Client: The target is the anti-sigma F factor antagonist from Eubacteriales: MKIKTEVQNNILVVRLDGEIDHHSSTLIKETVDQLYQKHRVRHILFDFKDVTFMDSSGIGMLMGRYRSTIIGGGKVMLVEVKPEVDKILQLSGIYKLMKLYKDETVAVANL

The starting nanobody, numbered sequentially rather than by an antibody scheme, is: QLQLVESGGGLVQAGGSLRLSCTASGRAYVMGWFRQGPGKEREFVARITWEFGLTYYADSVKGRFTISRDNAKNTLYLQMNSLKSEDTAVYYCAAGDKYLLKKPSEYLSWGKGTRVTVSS

Folding the sequences together gives this model.
């Protein structure tokens, strides 16, 4: 799992490359929580373009970041989700908490 | 492991309603209902997450059944409306420690079941 991050316009952008499993979910959680606190951003955007697989630990990782953002009045946004991962996200019901956008540009425009 | 105790089963006429309860000895990430009809395998009915109350329903019950929980009482509910003869089964409460749990083998704790019979 490779994680690239950047901060723009009160958003922590998290670009994920690889598979989301129990081990990588822990790494993502630790990286995002550190940077979210450090940069005092309000929103988190997860870029799923290069995510090829996700298990149920990924749902827990996303729900935990949602909990953090609502305390500060922010949102979690998802972009570029592939069909197999989209199916898992739909089954979890997580789209009731966070919105999927076509791409990063559309997500940012809807803040 | 959690102790799970179902109640509320009984005999009801088609078109009627019934509410099942499941009292748990503790908290789990996911709780759900399964059912086993005569000569059939145990099948998924509905589940709800502890956090944020995210629900998921089998297609056969969607729109007729409602899963809910009472966190103060550690109790899971299944409100069953517009009952059909096909809903006749033993209903089981189940609990697990991972999300996306649809298969019986993925659940760690099970109740003993409560029988629901829907007559014409």
């Amino acid at each position: 799992m490779k994680i690239k991050t950047e901060v723009q316009n009160n958003i922590l952008v998290v670009r994920l490359d690889g598979e989301i499993d129990h081990h990588s979910s822990t790494l993502i959680k630790e990286t995002v929580d550190q940077l979210y606190q450090k940069h005092r951003v309000r929103h988190i955007l997860f870029d799923f373009k290069d995510v090829t697989f996700m298990d149920s630990s990924g749902i827990g990782m996303l729900m935990g970041r949602y909990r953090s953002t609502i305390i500060g009045g922010g949102k979690v946004m998802l972009v570029e989700v592939k069909p197999e991962v989209d199916k898992i996200l739909q089954l979890s019901g997580i789209y009731k908490l966070m919105k999927l956008y076509k791409d990063e540009t559309v997500a940012v425009a809807n803040l | 492991q959690l102790q799970l105790v179902e109640s509320g089963g009984g005999l009801v006429q088609a078109g009627g309603s019934l509410r099942l309860s499941c009292t748990a000895s503790g908290r789990a990430y996911v709780m759900g209902w399964f059912r086993q009809g005569p000569g059939k395998e145990r099948e998924f009915v509905a589940r709800i997450t502890w956090e944020f109350g995210l629900t998921y329903y089998a297609d056969s019950v969607k729109g007729r059944f409602t899963i809910s929980r009472d966190n103060a009482k550690n109790t899971l509910y299944l409100q069953m409306n517009s009952l059909k003869s096909e809903d006749t089964a033993v209903y089981y409460c189940a609990a697990g420690d991972k999300y996306l749990l649809k298969k019986p083998s993925e659940y760690l704790s099970w109740g003993k079941g409560t029988r629901v019979t829907v007559s014409s």

Consultant: Every structure and outcome here is a computed prediction, with nothing measured.

Client: The first round makes R47Y, F52L and K102R in the binder. What happens?

Consultant: Arg47 hydrogen-bonds to the backbone of target Leu91, a residue Lys102 only grazes. Phe52 rests against target Met63, Tyr66, Arg67 and Leu97. The variant is far inferior by the score, with no reliable placement on the target. Losing the hydrogen bond or the aromatic ring could be responsible.

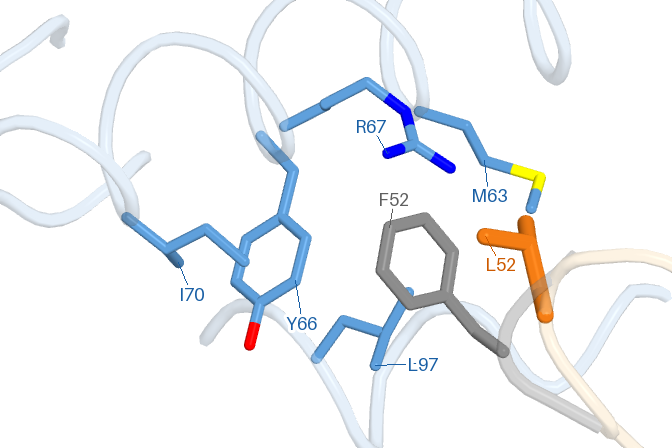
F52L overlaid on the earlier pose near target Met63, Tyr66 and Leu97, with the old side chain gray, the new one orange and target residues blue. Throughout, dashed lines are the polar contacts of just the one model drawn; some don't hold up in repeat predictions, and the text doesn't count them.

Client: What about E51D, K98Y and Y99V?

Consultant: Glu51 lies against target Met63 and forms a salt bridge with Arg67. Lys98 brushes target Ser56, and Tyr99 covers target Ile59, Gly60 and Met63. By the score, this is much inferior to the start. No dependable complex emerges. Aspartate may be too short for the bridge, and valine too small to replace the ring.

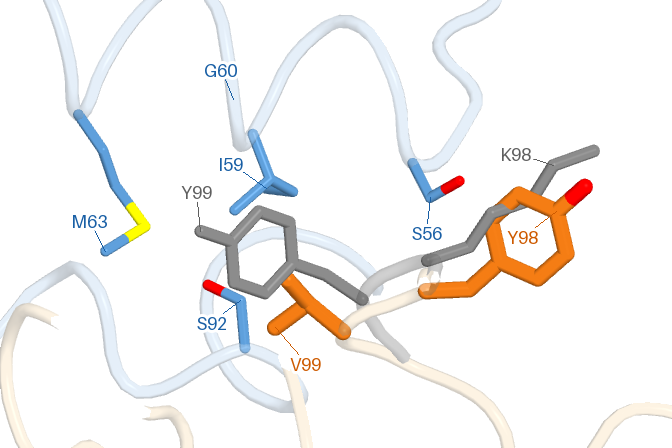
Y99V and K98Y on the earlier pose, near target Ser56, Ile59 and Gly60.

Client: And E51D with Y99S and L100V?

Consultant: Besides Glu51's bridge and Tyr99's packing, this alters Leu100, which nestles among target Ser56, Ile59, Ile88, Leu91 and Ser92. The score rates it far inferior to the start, and its docking is uncertain. Shrinking three contact residues together probably removes too much of the interface.

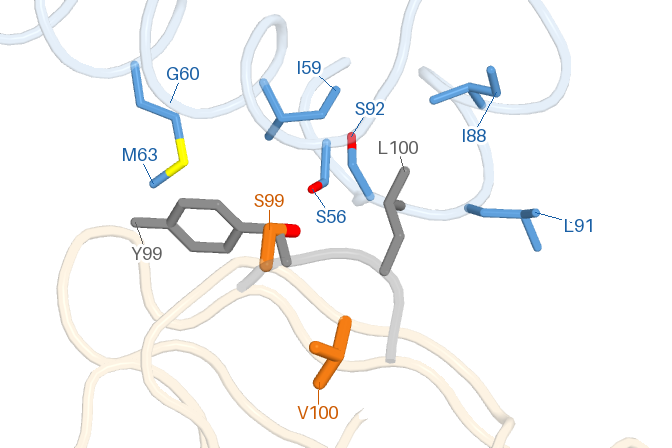
Y99S and L100V on the earlier pose, near target Ile59, Met63 and Ile88.

Client: What does K102L do alone?

Consultant: Lys102 makes only glancing contact with target Leu91. The mutant is superior by the score and becomes the best design so far. Leu102 now packs against Leu91, and a nonpolar side chain likely suits that hydrophobic neighbor better than a charged one.

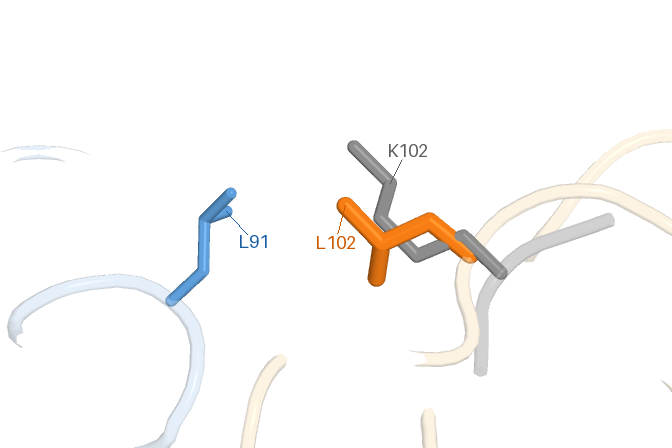
K102L beside target Leu91.

Client: Keeping Leu102, how do F52V, Y99Q and L100N fare?

Consultant: The binder's Phe52 and Tyr99 both touch target Met63, while Leu100 reaches target Ile59, Ile88 and Leu91. The result is inferior to the best design so far by a wide margin, with no trustworthy binding mode. Smaller or more polar side chains presumably match this greasy surface poorly.

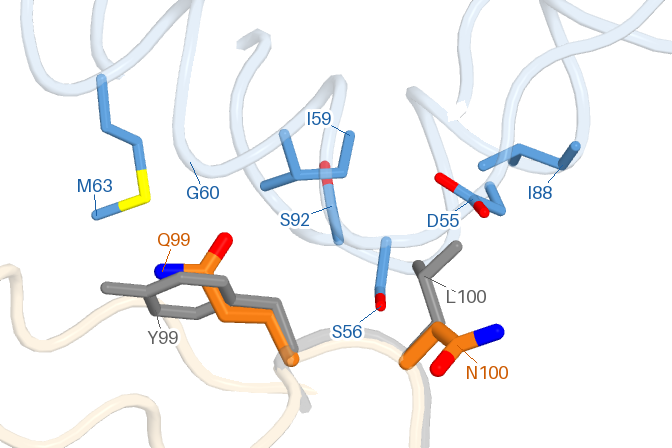
L100N and Y99Q on the earlier pose, near target Ile59, Met63 and Ile88.

Client: What comes of T55Y, K98D and L101A?

Consultant: Thr55 skims target Lys96, Lys98 skims target Ser56, and Leu101 has no lasting contact. This variant is far superior by the score, so all three mutations join Leu102 in the best design so far. Tyr55 lies against Lys96, and Asp98 hydrogen-bonds to Ser56, while Ala101 still has no steady partner. Elsewhere, binder Leu54 gains target Ile94, Leu100 gains target Asp55, and Tyr99's backbone hydrogen-bonds to target Ser56. A ring offers lysine a broad surface and a carboxylate suits a serine hydroxyl, so both may help, but no mutation can be credited separately.

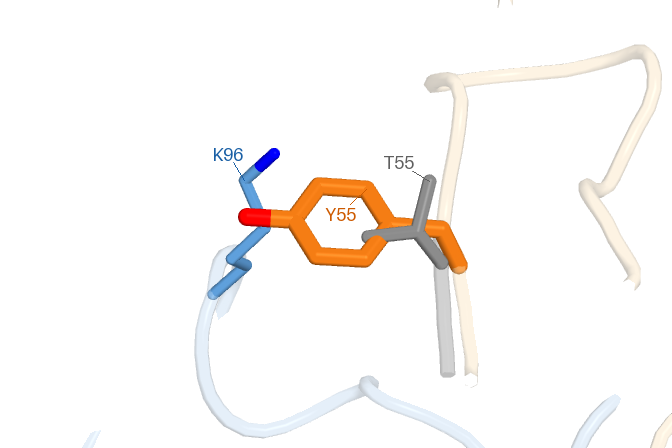
T55Y beside target Lys96.

Client: From there, what about L54Y, Y55F and D98G?

Consultant: Leu54 sits among target Met63, Gly93, Ile94 and Leu97, while Tyr55 and Asp98 engage target Lys96 and Ser56. By the score, the variant is far inferior, and it cannot be placed with confidence. Tyrosine may crowd Leu54's site, and glycine has no side chain to bond with Ser56.

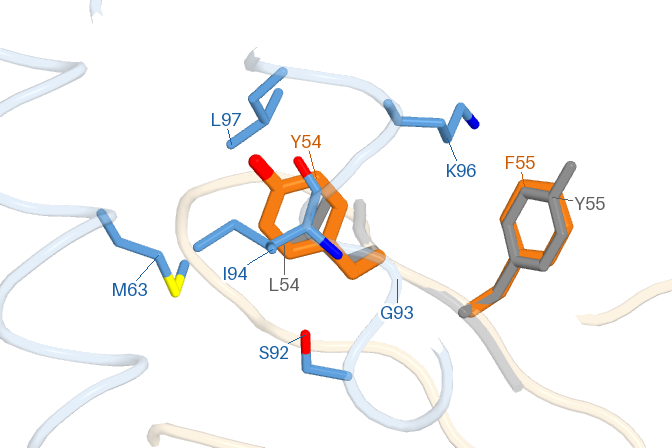
L54Y and Y55F on the earlier pose, near target Gly93, Lys96 and Leu97.

Client: How about F52V, L54V and D98T?

Consultant: Phe52 and Leu54 share target Met63 and Leu97, and Asp98 bonds to target Ser56. This round comes out greatly inferior, without a credible arrangement of the two chains. The valines may be too short to cover the hydrophobic patch.

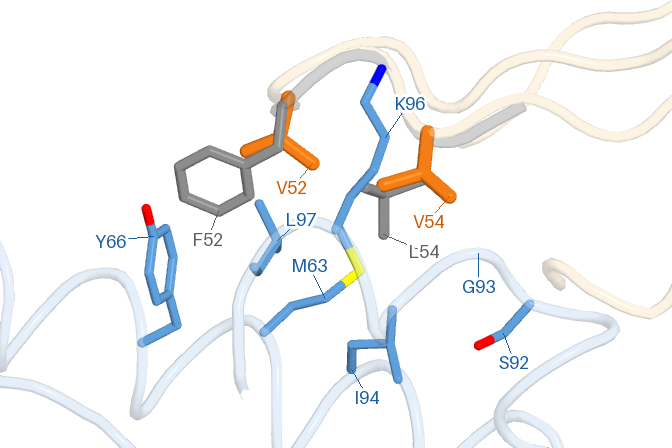
L54V and F52V on the earlier pose, near target Met63, Tyr66 and Leu97.

Client: And L54F, D97S and L100Y?

Consultant: Leu54 adjoins target Gly93, binder Asp97 hardly reaches target Ser56, and Leu100 fits among target Ile59, Ile88 and Leu91. The score marks the combination as far inferior. Its contacts are unresolved, though the rings could be too bulky for sites that hold leucine.

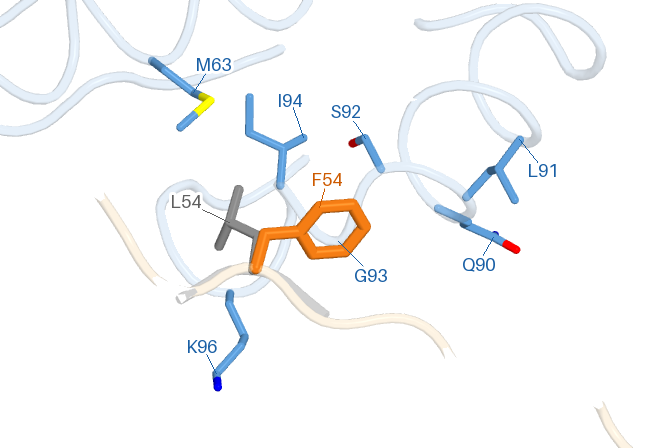
L54F on the earlier pose, near target Met63, Gly93 and Ile94.

Client: What does L54H do by itself?

Consultant: Leu54 contacts target Met63, Gly93, Ile94 and Leu97. Histidine there is much inferior by the score and leaves no reliable complex. This isolates position 54 as sensitive, perhaps because a flat, polar ring fits its nonpolar surroundings badly.

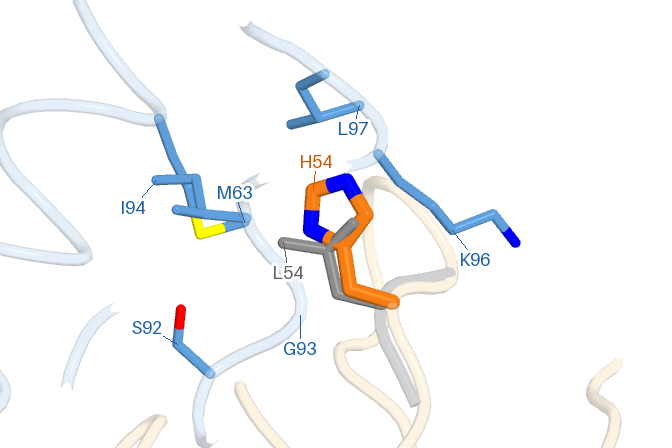
L54H on the earlier pose, near target Met63, Ile94 and Leu97.

Client: And L54Y alone?

Consultant: It replaces the same leucine, next to target Gly93 and Ile94. The outcome is far inferior by the score, again without a settled position. Bulk or the hydroxyl may be at fault, and this mutation alone could account for the earlier loss alongside Y55F and D98G.

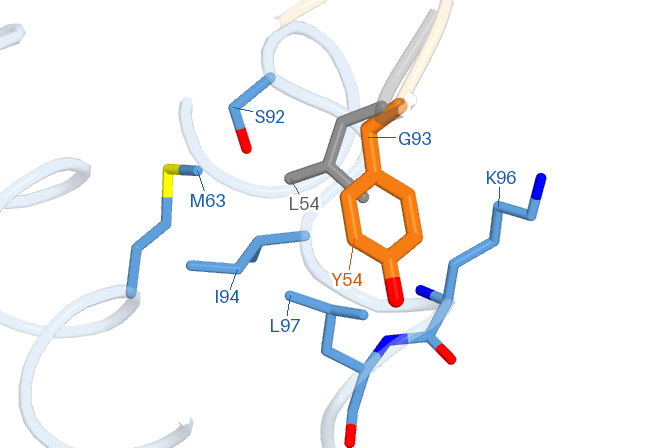
L54Y on the earlier pose, near target Gly93, Ile94 and Leu97.

Client: What happens with F52Y, Y55F and Y56R?

Consultant: Phe52 meets target Met63, Tyr66, Arg67 and Leu97. Tyr55 leans on target Lys96, and Tyr56 on target Leu91. Against the best design so far, this is greatly inferior, and its geometry is doubtful. A hydroxyl in the hydrophobic patch or a charge beside Leu91 might be costly.

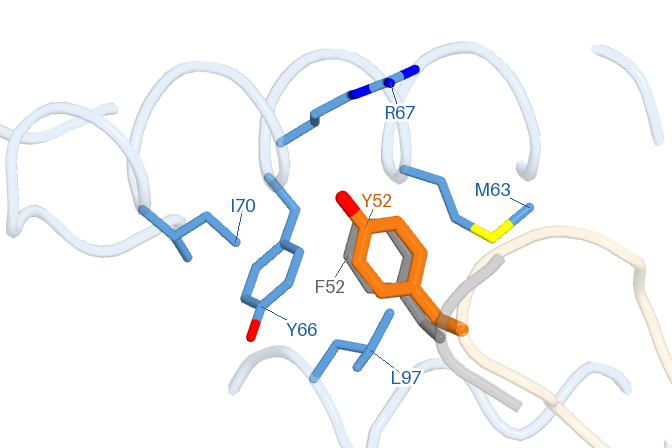
F52Y beside target Met63, Tyr66, Arg67 and Leu97.

Client: How does L54I compare?

Consultant: Leu54 starts against target Met63, Gly93, Ile94 and Leu97. The two designs are about level by the score, so leucine stays. Ile54 trades target Met63 for Lys96 while keeping the others, and binder Phe52 picks up target Ile70. Isoleucine probably passes because it preserves leucine's size and aliphatic character.

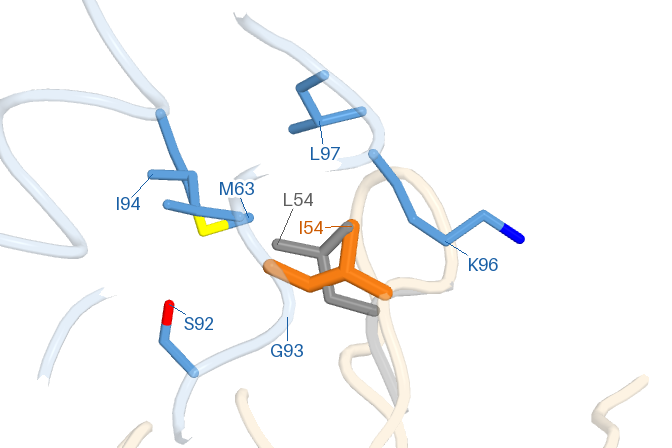
L54I beside target Gly93, Ile94, Lys96 and Leu97.

Client: What about Y99K?

Consultant: Tyr99 spans target Ile59, Gly60 and Met63, with its backbone bonded to Ser56. Lysine proves far inferior by the score, yielding no convincing complex. Glycine leaves a shallow spot on the target helix, which a flat ring likely covers better than a flexible, charged chain.

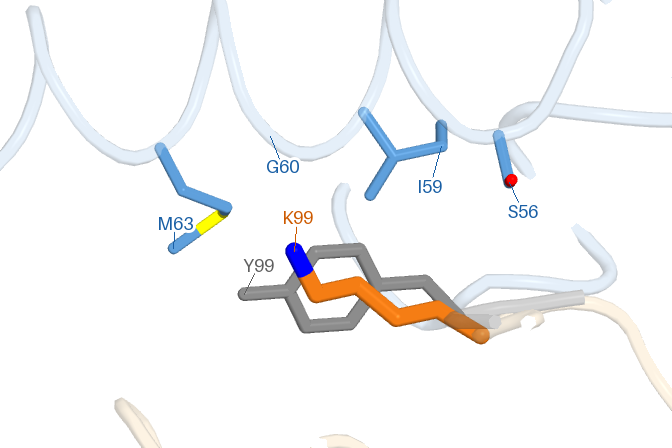
Y99K beside target Ser56, Ile59, Gly60 and Met63.

Client: And L54Y with Y56W and L100M?

Consultant: Leu54 borders target Gly93, while Tyr56 and Leu100 both touch target Leu91. By the score, this set is much inferior, and no placement is dependable. L54Y already fares badly alone, so we learn little about the other two.

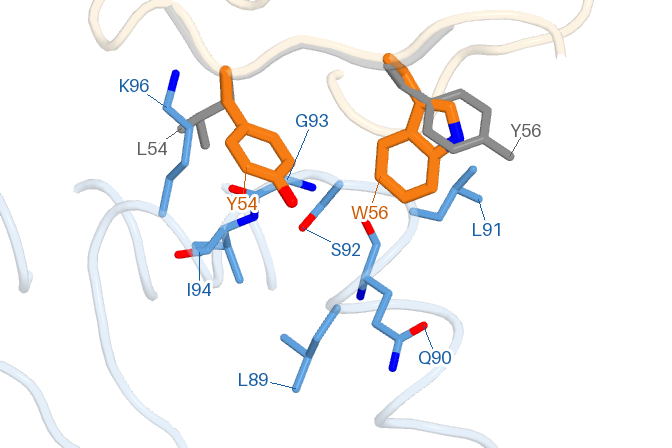
L54Y and Y56W on the earlier pose, near target Leu91, Gly93 and Ile94.

Client: What do E51Y, F52L and L54Q give?

Consultant: Glu51 pairs with target Arg67, and Phe52 and Leu54 cover target Met63 and Leu97. The variant is far inferior by the score, with its interface undetermined. Removing the charge pair, losing Phe52's ring and making position 54 polar could each contribute.

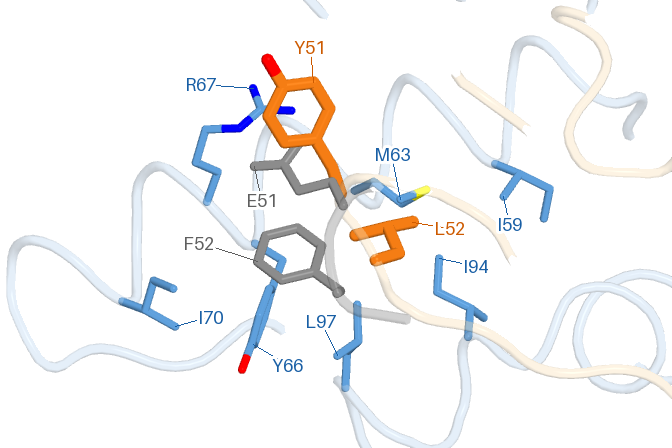
E51Y and F52L on the earlier pose, near target Met63, Tyr66 and Arg67.

Client: Which design is best overall?

Consultant: The one carrying T55Y, K98D, L101A and K102L, which is far superior to the start by the score and has a confidently predicted interface: QLQLVESGGGLVQAGGSLRLSCTASGRAYVMGWFRQGPGKEREFVARITWEFGLYYYADSVKGRFTISRDNAKNTLYLQMNSLKSEDTAVYYCAAGDDYLALKPSEYLSWGKGTRVTVSS

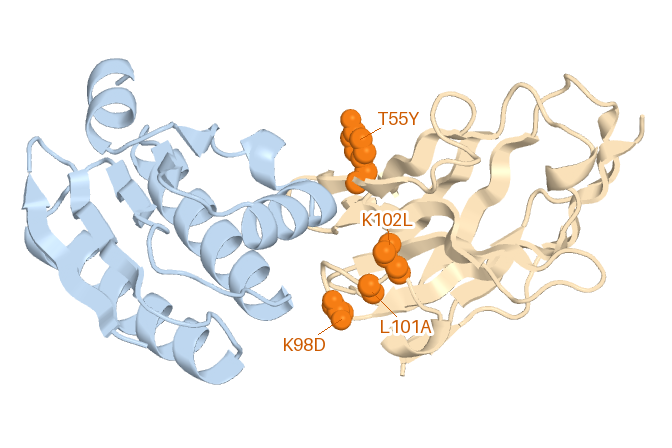
The final complex, with the target pale blue, the binder pale orange and side chains differing from the start as orange spheres.

Client: So what does this target want from a binder?

Consultant: The predictions favor hydrophobic coverage of its helices by binder Phe52, Leu54, Tyr99 and Leu100. Single mutations give the firmest guidance: leucine or isoleucine at 54, tyrosine over lysine at 99, and leucine over lysine at 102. The case for an aromatic ring at 52 and leucine at 100 rests on contacts and combined mutations.

Around that core, the favored design pairs Glu51 with target Arg67, Asp98 with target Ser56, and Arg47 with the backbone of target Leu91. Its Tyr55 and Tyr56 cover target Lys96 and Leu91, respectively, though none of these outer positions is tested alone.

The predictions argue against histidine or tyrosine at 54, lysine at 99, and making several core residues smaller, bulkier or more polar at once. They favor keeping the core intact and adding well-matched contacts around its edge.